# Mutating an antibody Fv against an ArsR-type protein

The target was an HTH arsR-type domain-containing protein from Actinomycetes.

Target sequence: MTLTRAERIELLQAVADPVRWAVLEELADTTKCVCDIRKRVPVPANLLSYHLKVLRDTGLVTATRRGRWIDYALADDARRLMHAALPGGPAEGPA

Starting Fv, numbered sequentially along each chain: VH: DVQLKQSGPGLVQPSQSLSITCTVSGFSLTSNDVHWVRQSPGKGLEWLGVIETFGEKEYNAAFISRLTISKDNSKSQVFFKMNSLQANDTGIYYCGRARLPGYIEYWGQGTSVTVSS VL: DIQMTQTTSSLSASLGDRVTISCRASQDVYNLLNWYQQKPDGTVKLLIYYANKLQSGVPSRFSGSGSGTDYSLTISNLEQEDIATYFCQQNLNYPATFGGGTKLEIK

Predicted starting complex, target first:
């Protein structure tokens, strides 16, 4: 699937925020709920919820319901998408 | 598309209860919060409370003793009940949909409530 | 509770004007600040969320700015349909309080 210029810019804008950058780092290797993310990214809960929505809407993060909990993780193709969004990057990553 | 349709009486006698049903379509109550807001001539817009996706509720402290919010997820209905109405409770009552806390994206049409002596 | 203040309660302007409506929060709200339009018939729409993000379907002549405790809504090229009352609201904490509103009139 080929990303348009607008989609690439939207992805880069989603990453280019101090809170979202920190969230992506926290989710790099593991699935976490909001409370666990907040242990290392200590922002107000409603602010974190806003930023998680931005990451979900751009396809970089997924949310999975586990009973009354919501677990967040990097989307399977998040790293490929971020790499493909860079100007002058490879057309598509190695599959 | 997303809609919130409100029902309920327009004229209420003092000391009686107000009941409003907010019937929603285009979204699920299991993934969206529903907020209640009123507008009165003396106080403008007041946030009254919220019922969240798992049924947790938050109420404005000024109303907690007489306000109950509940829902039926399968019927896509949210219920608002406020007891012991007085003249200063006259106003327009709204329900609103939020995917994020307090972020009211879509509003119902409003229910005009008059409390007359 | 976080108090939201809109000092200007009403504002008159001409078609085509650029108008700015101010809102002050009693504490930092971390850009969790929204703007709503209430038309004379009572219908309410979200215009701006997260201080400066335009809601889908809202004309680009609406914009939001500010940070911390001081926020503004700007309407460029004022149109007849913009006759309404404009409210700010914080969603950092419950109760998710509103400003007092600014009524915009043409002329």
């Amino acid at each position: 699937m080929t990303l348009t210029r607008a989609e690439r810019i939207e992805l880069l804008q989603a990453v280019a925020d101090p809170v979202r950058w920190a969230v992506l780092e926290e989710l790099a290797d593991t699935t976490k709920c909001v409370c666990d993310i907040r242990k290392r990214v200590p922002v107000p809960a409603n602010l974190l919820s806003y930023h998680l929505k931005v990451l979900r809407d751009t396809g970089l993060v997924t949310a999975t319901r586990r009973g009354r909990w919501i677990d967040y993780a990097l989307a399977d193709d998040a790293r490929r998408l971020m790499h493909a969004a860079l100007p002058g990057g490879p057309a598509e990553g190695p599959a | 598309d997303v809609q919130l349709k409100q029902s309920g009486p327009g004229l209420v006698q003092p000391s009686q209860s107000l009941s409003i049903t907010c019937t929603v379509s285009g979204f699920s109550l299991t993934s969206n919060d529903v907020h209640w807001v009123r507008q009165s001539p003396g106080k403008g817009l007041e946030w009254l409370g919220v019922i969240e996706t798992f049924g947790e509720k938050e109420y404005n402290a000024a109303f907690i003793s007489r306000l109950t919010i509940s829902k039926d997820n399968s019927k896509s209905q949210v219920f608002f009940k406020m007891n012991s109405l007085q003249a200063n409770d006259t106003g327009i009552y709204y329900c609103g949909r939020a995917r994020l806390p307090g972020y009211i994206e879509y509003w119902g049409q409003g229910t005009s409530v008059t409390v007359s002596s | 509770d976080i108090q939201m203040t809109q000092t200007t309660s009403s504002l008159s302007a001409s078609l085509g004007d650029r108008v700015t409506i101010s809102c002050r929060a009693s504490q930092d709200v971390y850009n969790l600040l929204n703007w709503y339009q209430q038309k004379p018939d009572g219908t309410v729409k979200l215009l701006i969320y997260y201080a400066n993000k335009l809601q889908s379907g809202v004309p680009s002549r609406f914009s939001g700015s500010g940070s911390g405790t001081d926020y503004s809504l700007t309407i460029s090229n004022l149109e007849q349909e913009d006759i309404a009352t404009y409210f700010c609201q914080q969603n950092l904490n419950y109760p998710a309080t509103f400003g007092g509103g600014t009524k915009l009139e043409i002329k």

None of these binders was made or tested, and all structures and binding effects are predictions.

## VL Leu32Phe

VL Leu32, in CDR-L1, packed against Asn46 and Leu47 on a target helix. Changing it to phenylalanine was predicted to impair binding severely, and the starting Fv remained the working design. The variant had no reliable modelled pose, but a rigid aromatic ring may have been too bulky for this spot.

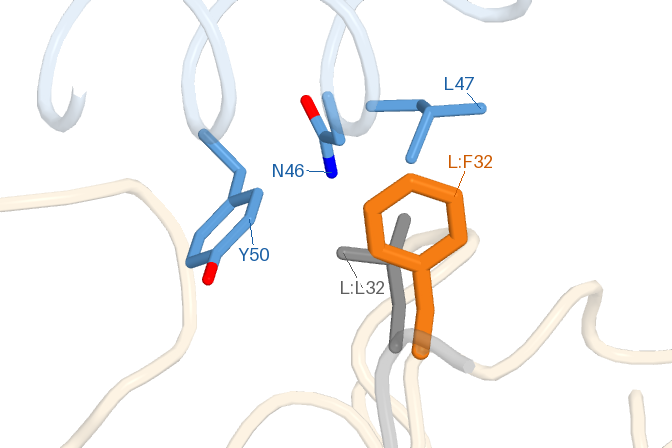
VL Leu32Phe is overlaid on the earlier pose near target Asn46, Leu47 and Tyr50, with the old side chain gray, the new one orange and target residues blue. Each close-up shows one of several predicted models, with close polar atoms joined by dashes; the description keeps to bonds found in a majority of the models.

## VL Asn91Arg

VL Asn91, in CDR-L3, made a backbone hydrogen bond with target Asn46. The Asn91Arg variant was expected to bind the target far worse and was dropped. Its placement was uncertain. A backbone bond need not depend on the side chain, so arginine's length or charge may have disturbed the surrounding fit.

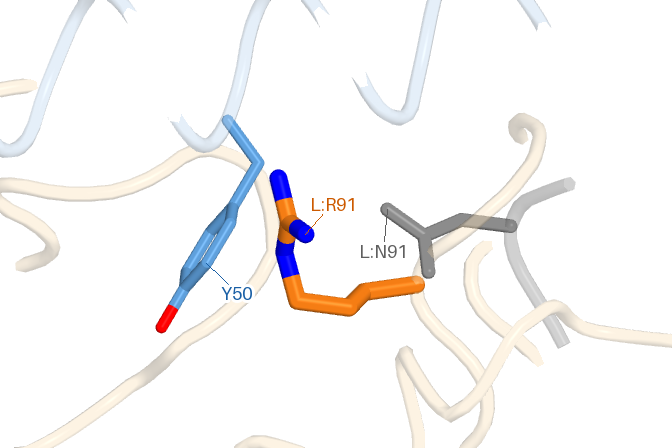
VL Asn91Arg is shown with target Tyr50.

## VH Thr30Ile + Thr53Gln + Glu56Asp

VH Thr30, in CDR-H1, formed a backbone hydrogen bond with target Arg65, while Thr53 and Glu56 in CDR-H2 had no steady target contacts. With all three mutated, predicted affinity rose, and this variant became the working design.

VH Ile30 kept the backbone bond, Gln53 grazed target Ile70, and Asp56 formed a salt bridge with target Arg68. The shorter acid may have held its charge in a better place, although no mutation here was tested alone, so none can take the credit.

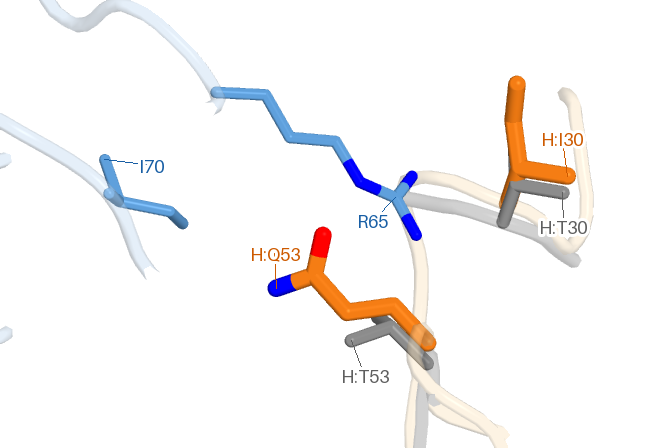
VH Thr30Ile and Thr53Gln are shown with target Arg65 and Ile70.

## VL Leu92Asn

VL Leu92, in CDR-L3, lay against target Pro44 and made a backbone hydrogen bond with target Asn46. As a result of Leu92Asn, computed affinity fell sharply, so leucine stayed. No trustworthy pose emerged. Asparagine is close to leucine in size but polar, and was presumably a poor partner for proline's nonpolar ring.

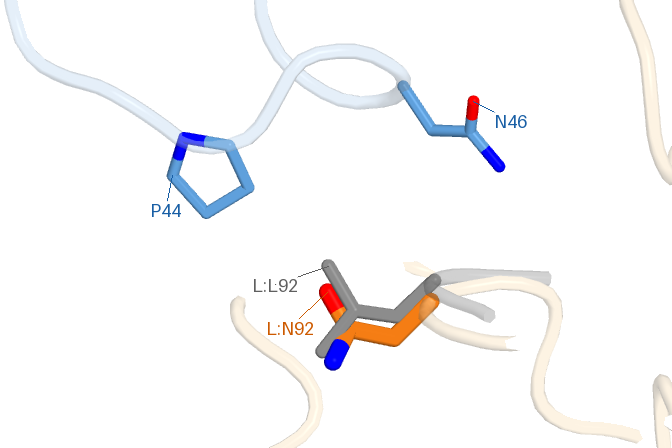
VL Leu92Asn is overlaid on the earlier pose beside target Pro44 and Asn46.

## VH Arg99Gln

VH Arg99, in CDR-H3, held its positive charge close to that of target Lys53. Following Arg99Gln, the target was predicted to be bound better than by the working design, and the mutation was carried forward. Gln99 packed against Lys53 and hydrogen-bonded to it. The neutral amide likely relieved a repulsion while offering the lysine a polar partner.

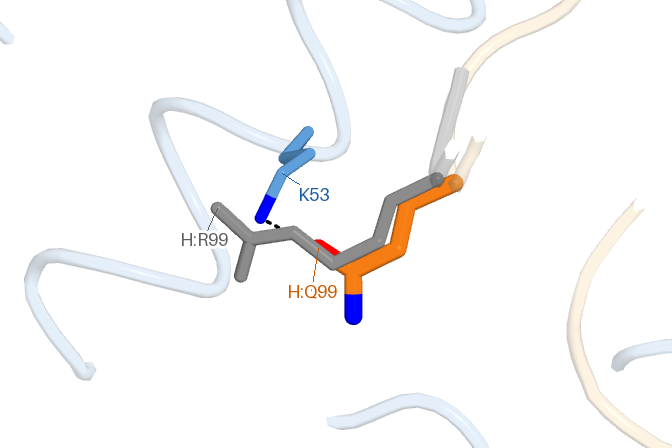
VH Arg99Gln is shown with target Lys53.

## VH Pro101Val + VL Leu32Ala + VL Tyr49Phe

VH Pro101, in CDR-H3, rested on target Asn46, VL Leu32 on target Asn46 and Leu47, and the framework residue VL Tyr49 on target Tyr50. Versus the working design, the triple variant was expected to bind far worse, and it was discarded. It could not be positioned with confidence. It lost proline's backbone restraint, much of a leucine side chain and a hydroxyl at once, leaving the cause unresolved.

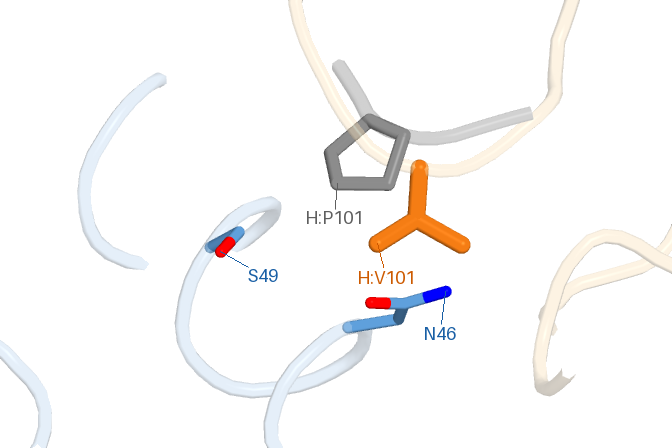
VH Pro101Val is overlaid on the earlier pose near target Asn46 and Ser49.

## VL Tyr50His

VL Tyr50, in CDR-L2, packed against the target's Leu47 and Tyr50. Replacing it with histidine greatly weakened predicted binding, and the tyrosine was kept. The modelled pose was unreliable, but a smaller, more polar ring would plausibly cover this hydrophobic patch less well.

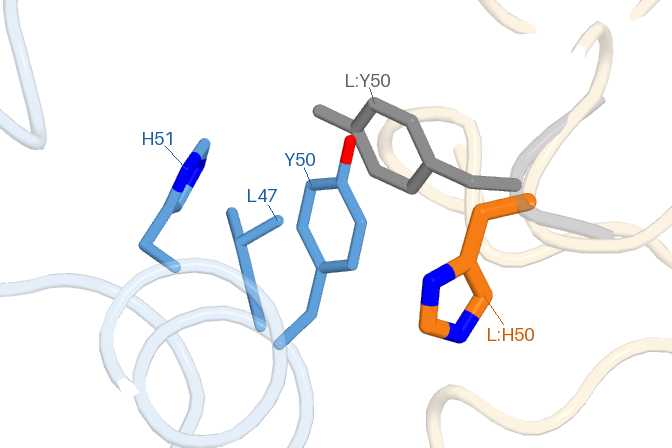
VL Tyr50His is shown with target Leu47, Tyr50 and His51.

## VL Leu32Ser

VL Leu32 still sat against target Asn46 and Leu47. The Leu32Ser variant was predicted to bind the target about as well as the working design and was not adopted.

Ser32 only brushed target Leu47. Nearby, VL Tyr30 lost its packing on target Pro44 and VL Tyr50 its packing on Leu47, while VL Leu92 lost its backbone bond to Asn46 but came to rest on Leu47. That rearrangement may have compensated in part. Position 32 seemed to accept a small residue more readily than a bulky one, which also cautioned against blaming alanine for the preceding triple variant's result.

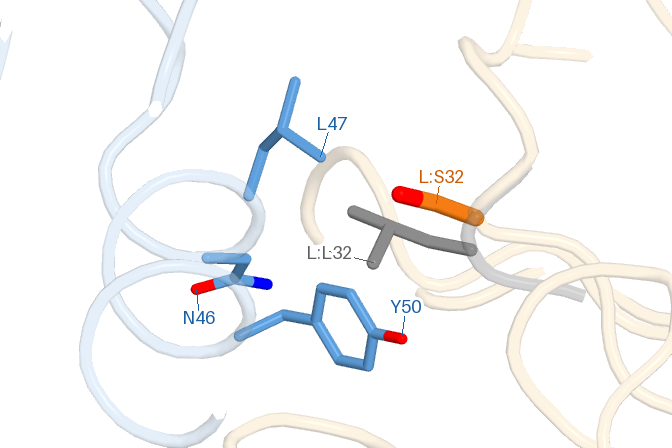
VL Leu32Ser is shown with target Asn46, Leu47 and Tyr50.

## VH Gln99Thr

VH Gln99 packed on target Lys53 and shared a hydrogen bond with it. The Gln99Thr variant's computed affinity stayed about level with the working design's, and glutamine was retained. The shorter threonine hardly reached Lys53. Since losing the hydrogen bond cost little, the earlier gain here likely came mainly from removing arginine's charge.

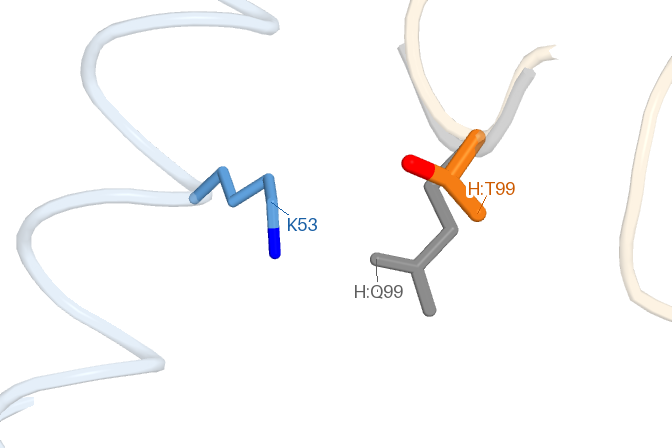
VH Gln99Thr is shown with target Lys53.

## VH Leu100Asn + VH Pro101His + VL Leu92His

VH Leu100, in CDR-H3, lay across target Ser49, Tyr50 and Lys53. VH Pro101 touched target Asn46, and VL Leu92 packed on target Pro44 and bonded to Asn46 through the backbone. With these mutations, predicted affinity dropped steeply, and none was kept. No dependable pose was found. Making three nonpolar contact residues polar may have stripped away too much packing, though their separate effects were unknown.

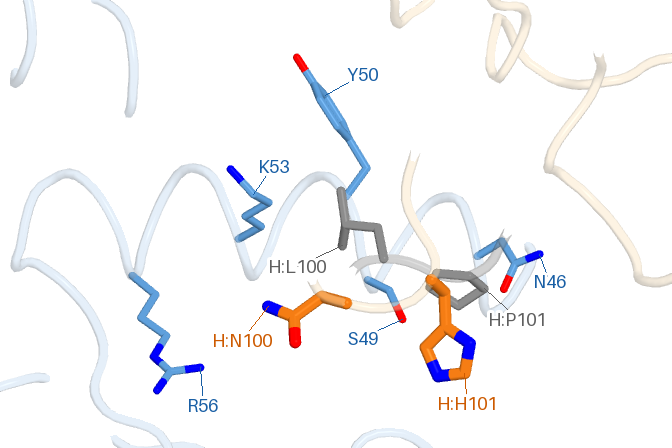
VH Leu100Asn and Pro101His are shown with target Asn46, Ser49, Tyr50, Lys53 and Arg56.

## VH Phe54Ile + VH Pro101Ala + VL Tyr50Phe

VH Phe54, in CDR-H2, packed against target Arg65, Arg68 and Ile70 and made a backbone hydrogen bond with Arg68. VH Pro101 contacted target Asn46, and VL Tyr50 contacted target Leu47 and Tyr50. After these changes, the target was expected to be bound worse, so the working design stood.

VH Ile54 kept only the Ile70 contact, and VH Ala101 moved onto target Tyr50 and Lys53, while VL Phe50 preserved the tyrosine's packing. VH Leu100 left target Tyr50 and gained Leu52 and Tyr72, and VH Gln53 settled against Ile70. A flat ring suits arginine side chains, so losing VH Phe54 may have mattered, but the shift in CDR-H3 could equally have been responsible.

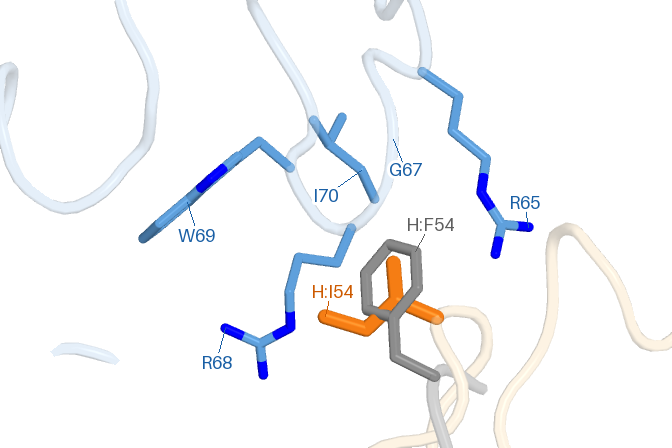
VH Phe54Ile is shown with target Arg65, Gly67, Arg68, Trp69 and Ile70.

## VH Tyr103Ile

VH Tyr103, in CDR-H3, had no persistent contact with the target. Versus the working design, Tyr103Ile was predicted to bind about equally well, and it was not taken forward. Isoleucine made no steady contact either, suggesting that the aromatic ring contributed little.

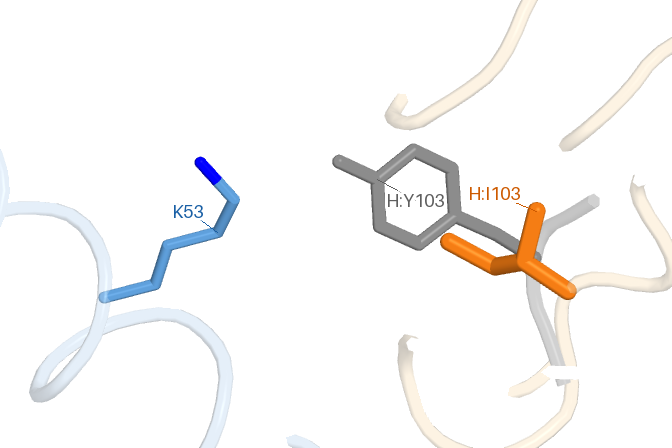
VH Tyr103Ile is shown with target Lys53.

## VH Tyr103Glu

The same tyrosine, still without a steady target partner, was next changed to glutamate. Tyr103Glu was predicted to improve binding, and it joined the working design. Glu103 formed no lasting contact, so direct interactions did not explain the gain. Given that uncharged isoleucine had made little difference, longer-range attraction to this basic face of the target was one possibility.

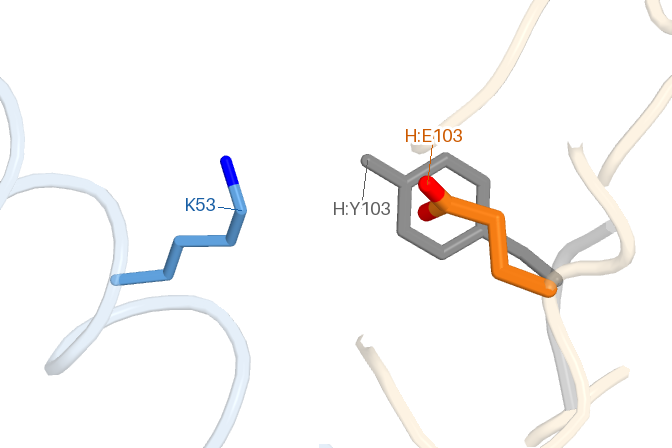
VH Tyr103Glu is shown with target Lys53.

## VH Leu100Asp

VH Leu100 packed against target Ser49, Tyr50 and Lys53. The Leu100Asp variant was expected to bind the target much worse and was set aside. Asp100 made only glancing contact with target Tyr50 and Lys53, and VL Tyr50 lost its packing on target Leu47. Despite the nearby lysine, this position seemed to need a hydrophobic side chain, which can lie against both an aromatic ring and lysine's carbon chain.

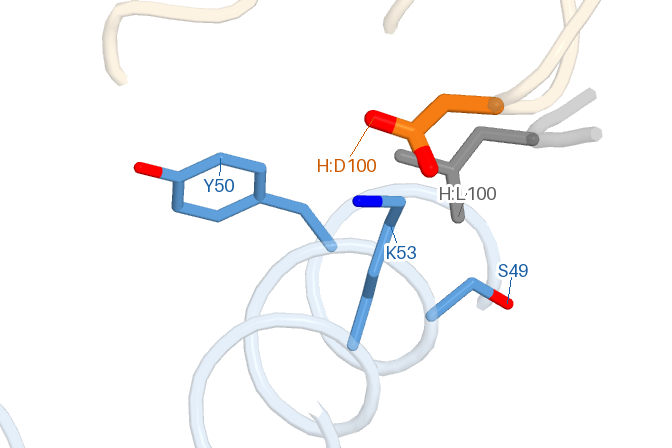
VH Leu100Asp is shown with target Ser49, Tyr50 and Lys53.

## VH Phe54Tyr + VL Tyr30Val + VL Tyr49Met

VH Phe54 contacted target Arg65, Arg68 and Ile70. VL Tyr30, in CDR-L1, covered target Pro44 and Leu47, while VL Tyr49 by now only skimmed target Tyr50. The triple variant's predicted affinity sank far below that of the working design, which remained unchanged. Its binding mode was too uncertain to interpret. Valine may have been too short to replace VL Tyr30, but either of the other mutations could have contributed.

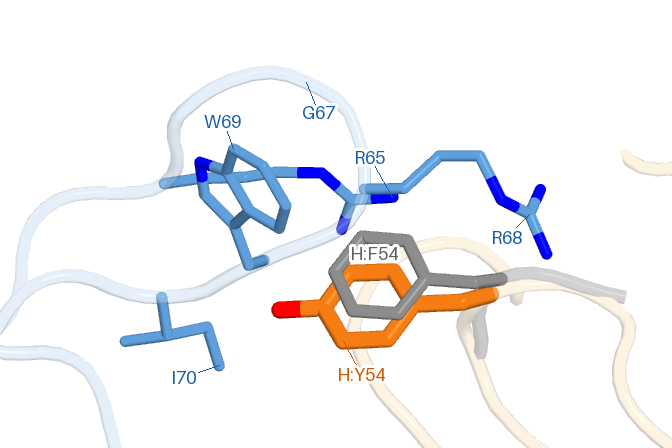
VH Phe54Tyr is overlaid on the earlier pose near target Arg65, Gly67, Arg68, Trp69 and Ile70.

## VL Leu92Gly

VL Leu92 offered side-chain packing to target Pro44 and a backbone hydrogen bond to target Asn46. As a result of Leu92Gly, modelled affinity decreased greatly, and leucine was retained. Gly92 kept the hydrogen bond but lost Pro44, while VH Pro101 picked up target Ser49. Together with the asparagine result, this suggested that the nonpolar side chain mattered, although glycine may also have loosened the loop.

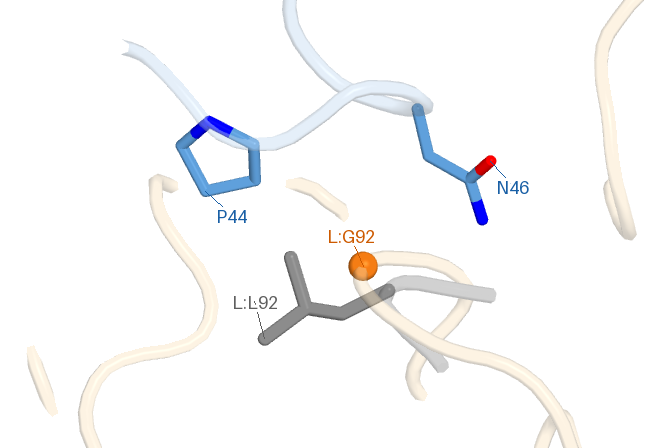
VL Leu92Gly is shown with target Pro44 and Asn46.

## VH Gln99Asp

In the current working design, VH Gln99 touched target Lys53 only lightly. Following Gln99Asp, the target was predicted to be bound about as well as before, so glutamine stayed. Asp99 packed against Lys53 and formed a salt bridge, whose benefit may have been offset by the cost of shedding water from both charges. Glutamine, threonine and aspartate thus all appeared acceptable where arginine had been unfavorable.

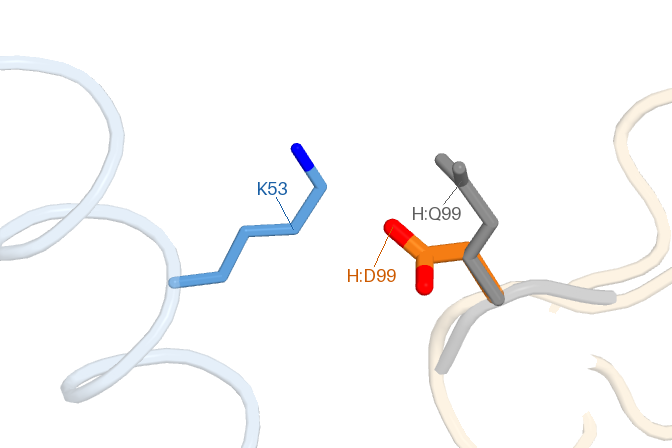
VH Gln99Asp is shown with target Lys53.

## VH Ser31Glu

VH Ser31, in CDR-H1, grazed target Arg65. Versus the working design, Ser31Glu was expected to bind about equally well, and it was not adopted. Glu31 also made only slight contact with Arg65 and formed no salt bridge. Simply placing an acid near an arginine was apparently not enough.

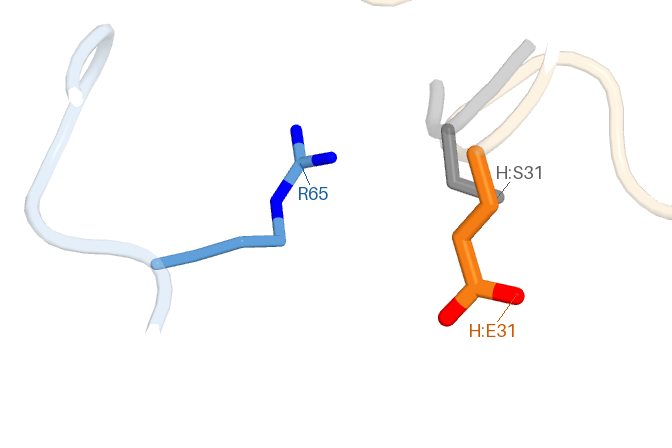
VH Ser31Glu is shown with target Arg65.

## The final design

The best design carried VH Thr30Ile + Thr53Gln + Glu56Asp + Arg99Gln + Tyr103Glu, with VL unchanged. It was predicted to bind far better than the starting Fv, and its interface was modelled with confidence.

Final Fv: VH: DVQLKQSGPGLVQPSQSLSITCTVSGFSLISNDVHWVRQSPGKGLEWLGVIEQFGDKEYNAAFISRLTISKDNSKSQVFFKMNSLQANDTGIYYCGRAQLPGEIEYWGQGTSVTVSS VL: DIQMTQTTSSLSASLGDRVTISCRASQDVYNLLNWYQQKPDGTVKLLIYYANKLQSGVPSRFSGSGSGTDYSLTISNLEQEDIATYFCQQNLNYPATFGGGTKLEIK

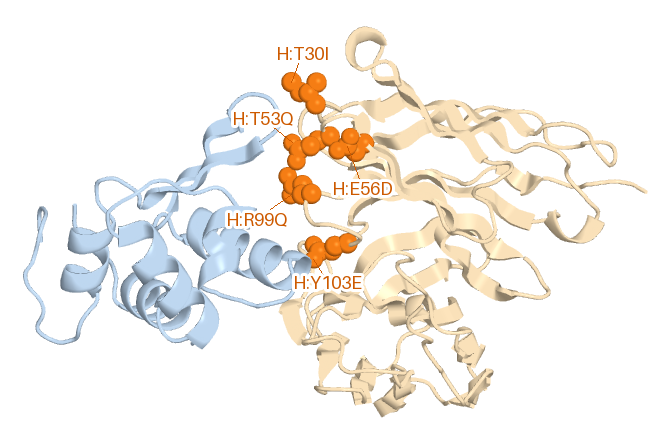
The final complex is shown with the target pale blue, the binder pale orange and the side chains that differ from the start as orange spheres.

## What this target wants from a binder

The predictions favored hydrophobic and aromatic cover over the target's Pro44 and the helix that follows it. VH Leu100 lay across Ser49, Tyr50 and Lys53, VL Leu92 on Pro44, VL Tyr30 on Pro44 and Leu47, and VL Tyr50 on Leu47 and the target's Tyr50. Target Asn46 was held by backbone hydrogen bonds from VL Asn91 and Leu92 and by packing from VH Pro101 and VL Leu32, although serine was tolerated in place of Leu32.

At the target's neighboring strands and loop, the favored design set the ring of VH Phe54 against Arg65, Arg68 and Ile70. VH Asp56 paired with Arg68, while VH Gln53 and the backbone of Ile30 hydrogen-bonded to Arg65. Evidence for these residues, as for VH Pro101 and VL Tyr30, came only from modelled contacts and combined mutations.

The predictions also favored a neutral polar or acidic residue at VH 99 and glutamate at VH 103. They argued against positive charge beside target Lys53, aspartate at VH 100, a polar or missing side chain at VL 92, histidine at VL 50, and bulky replacements such as phenylalanine at VL 32 or arginine at VL 91.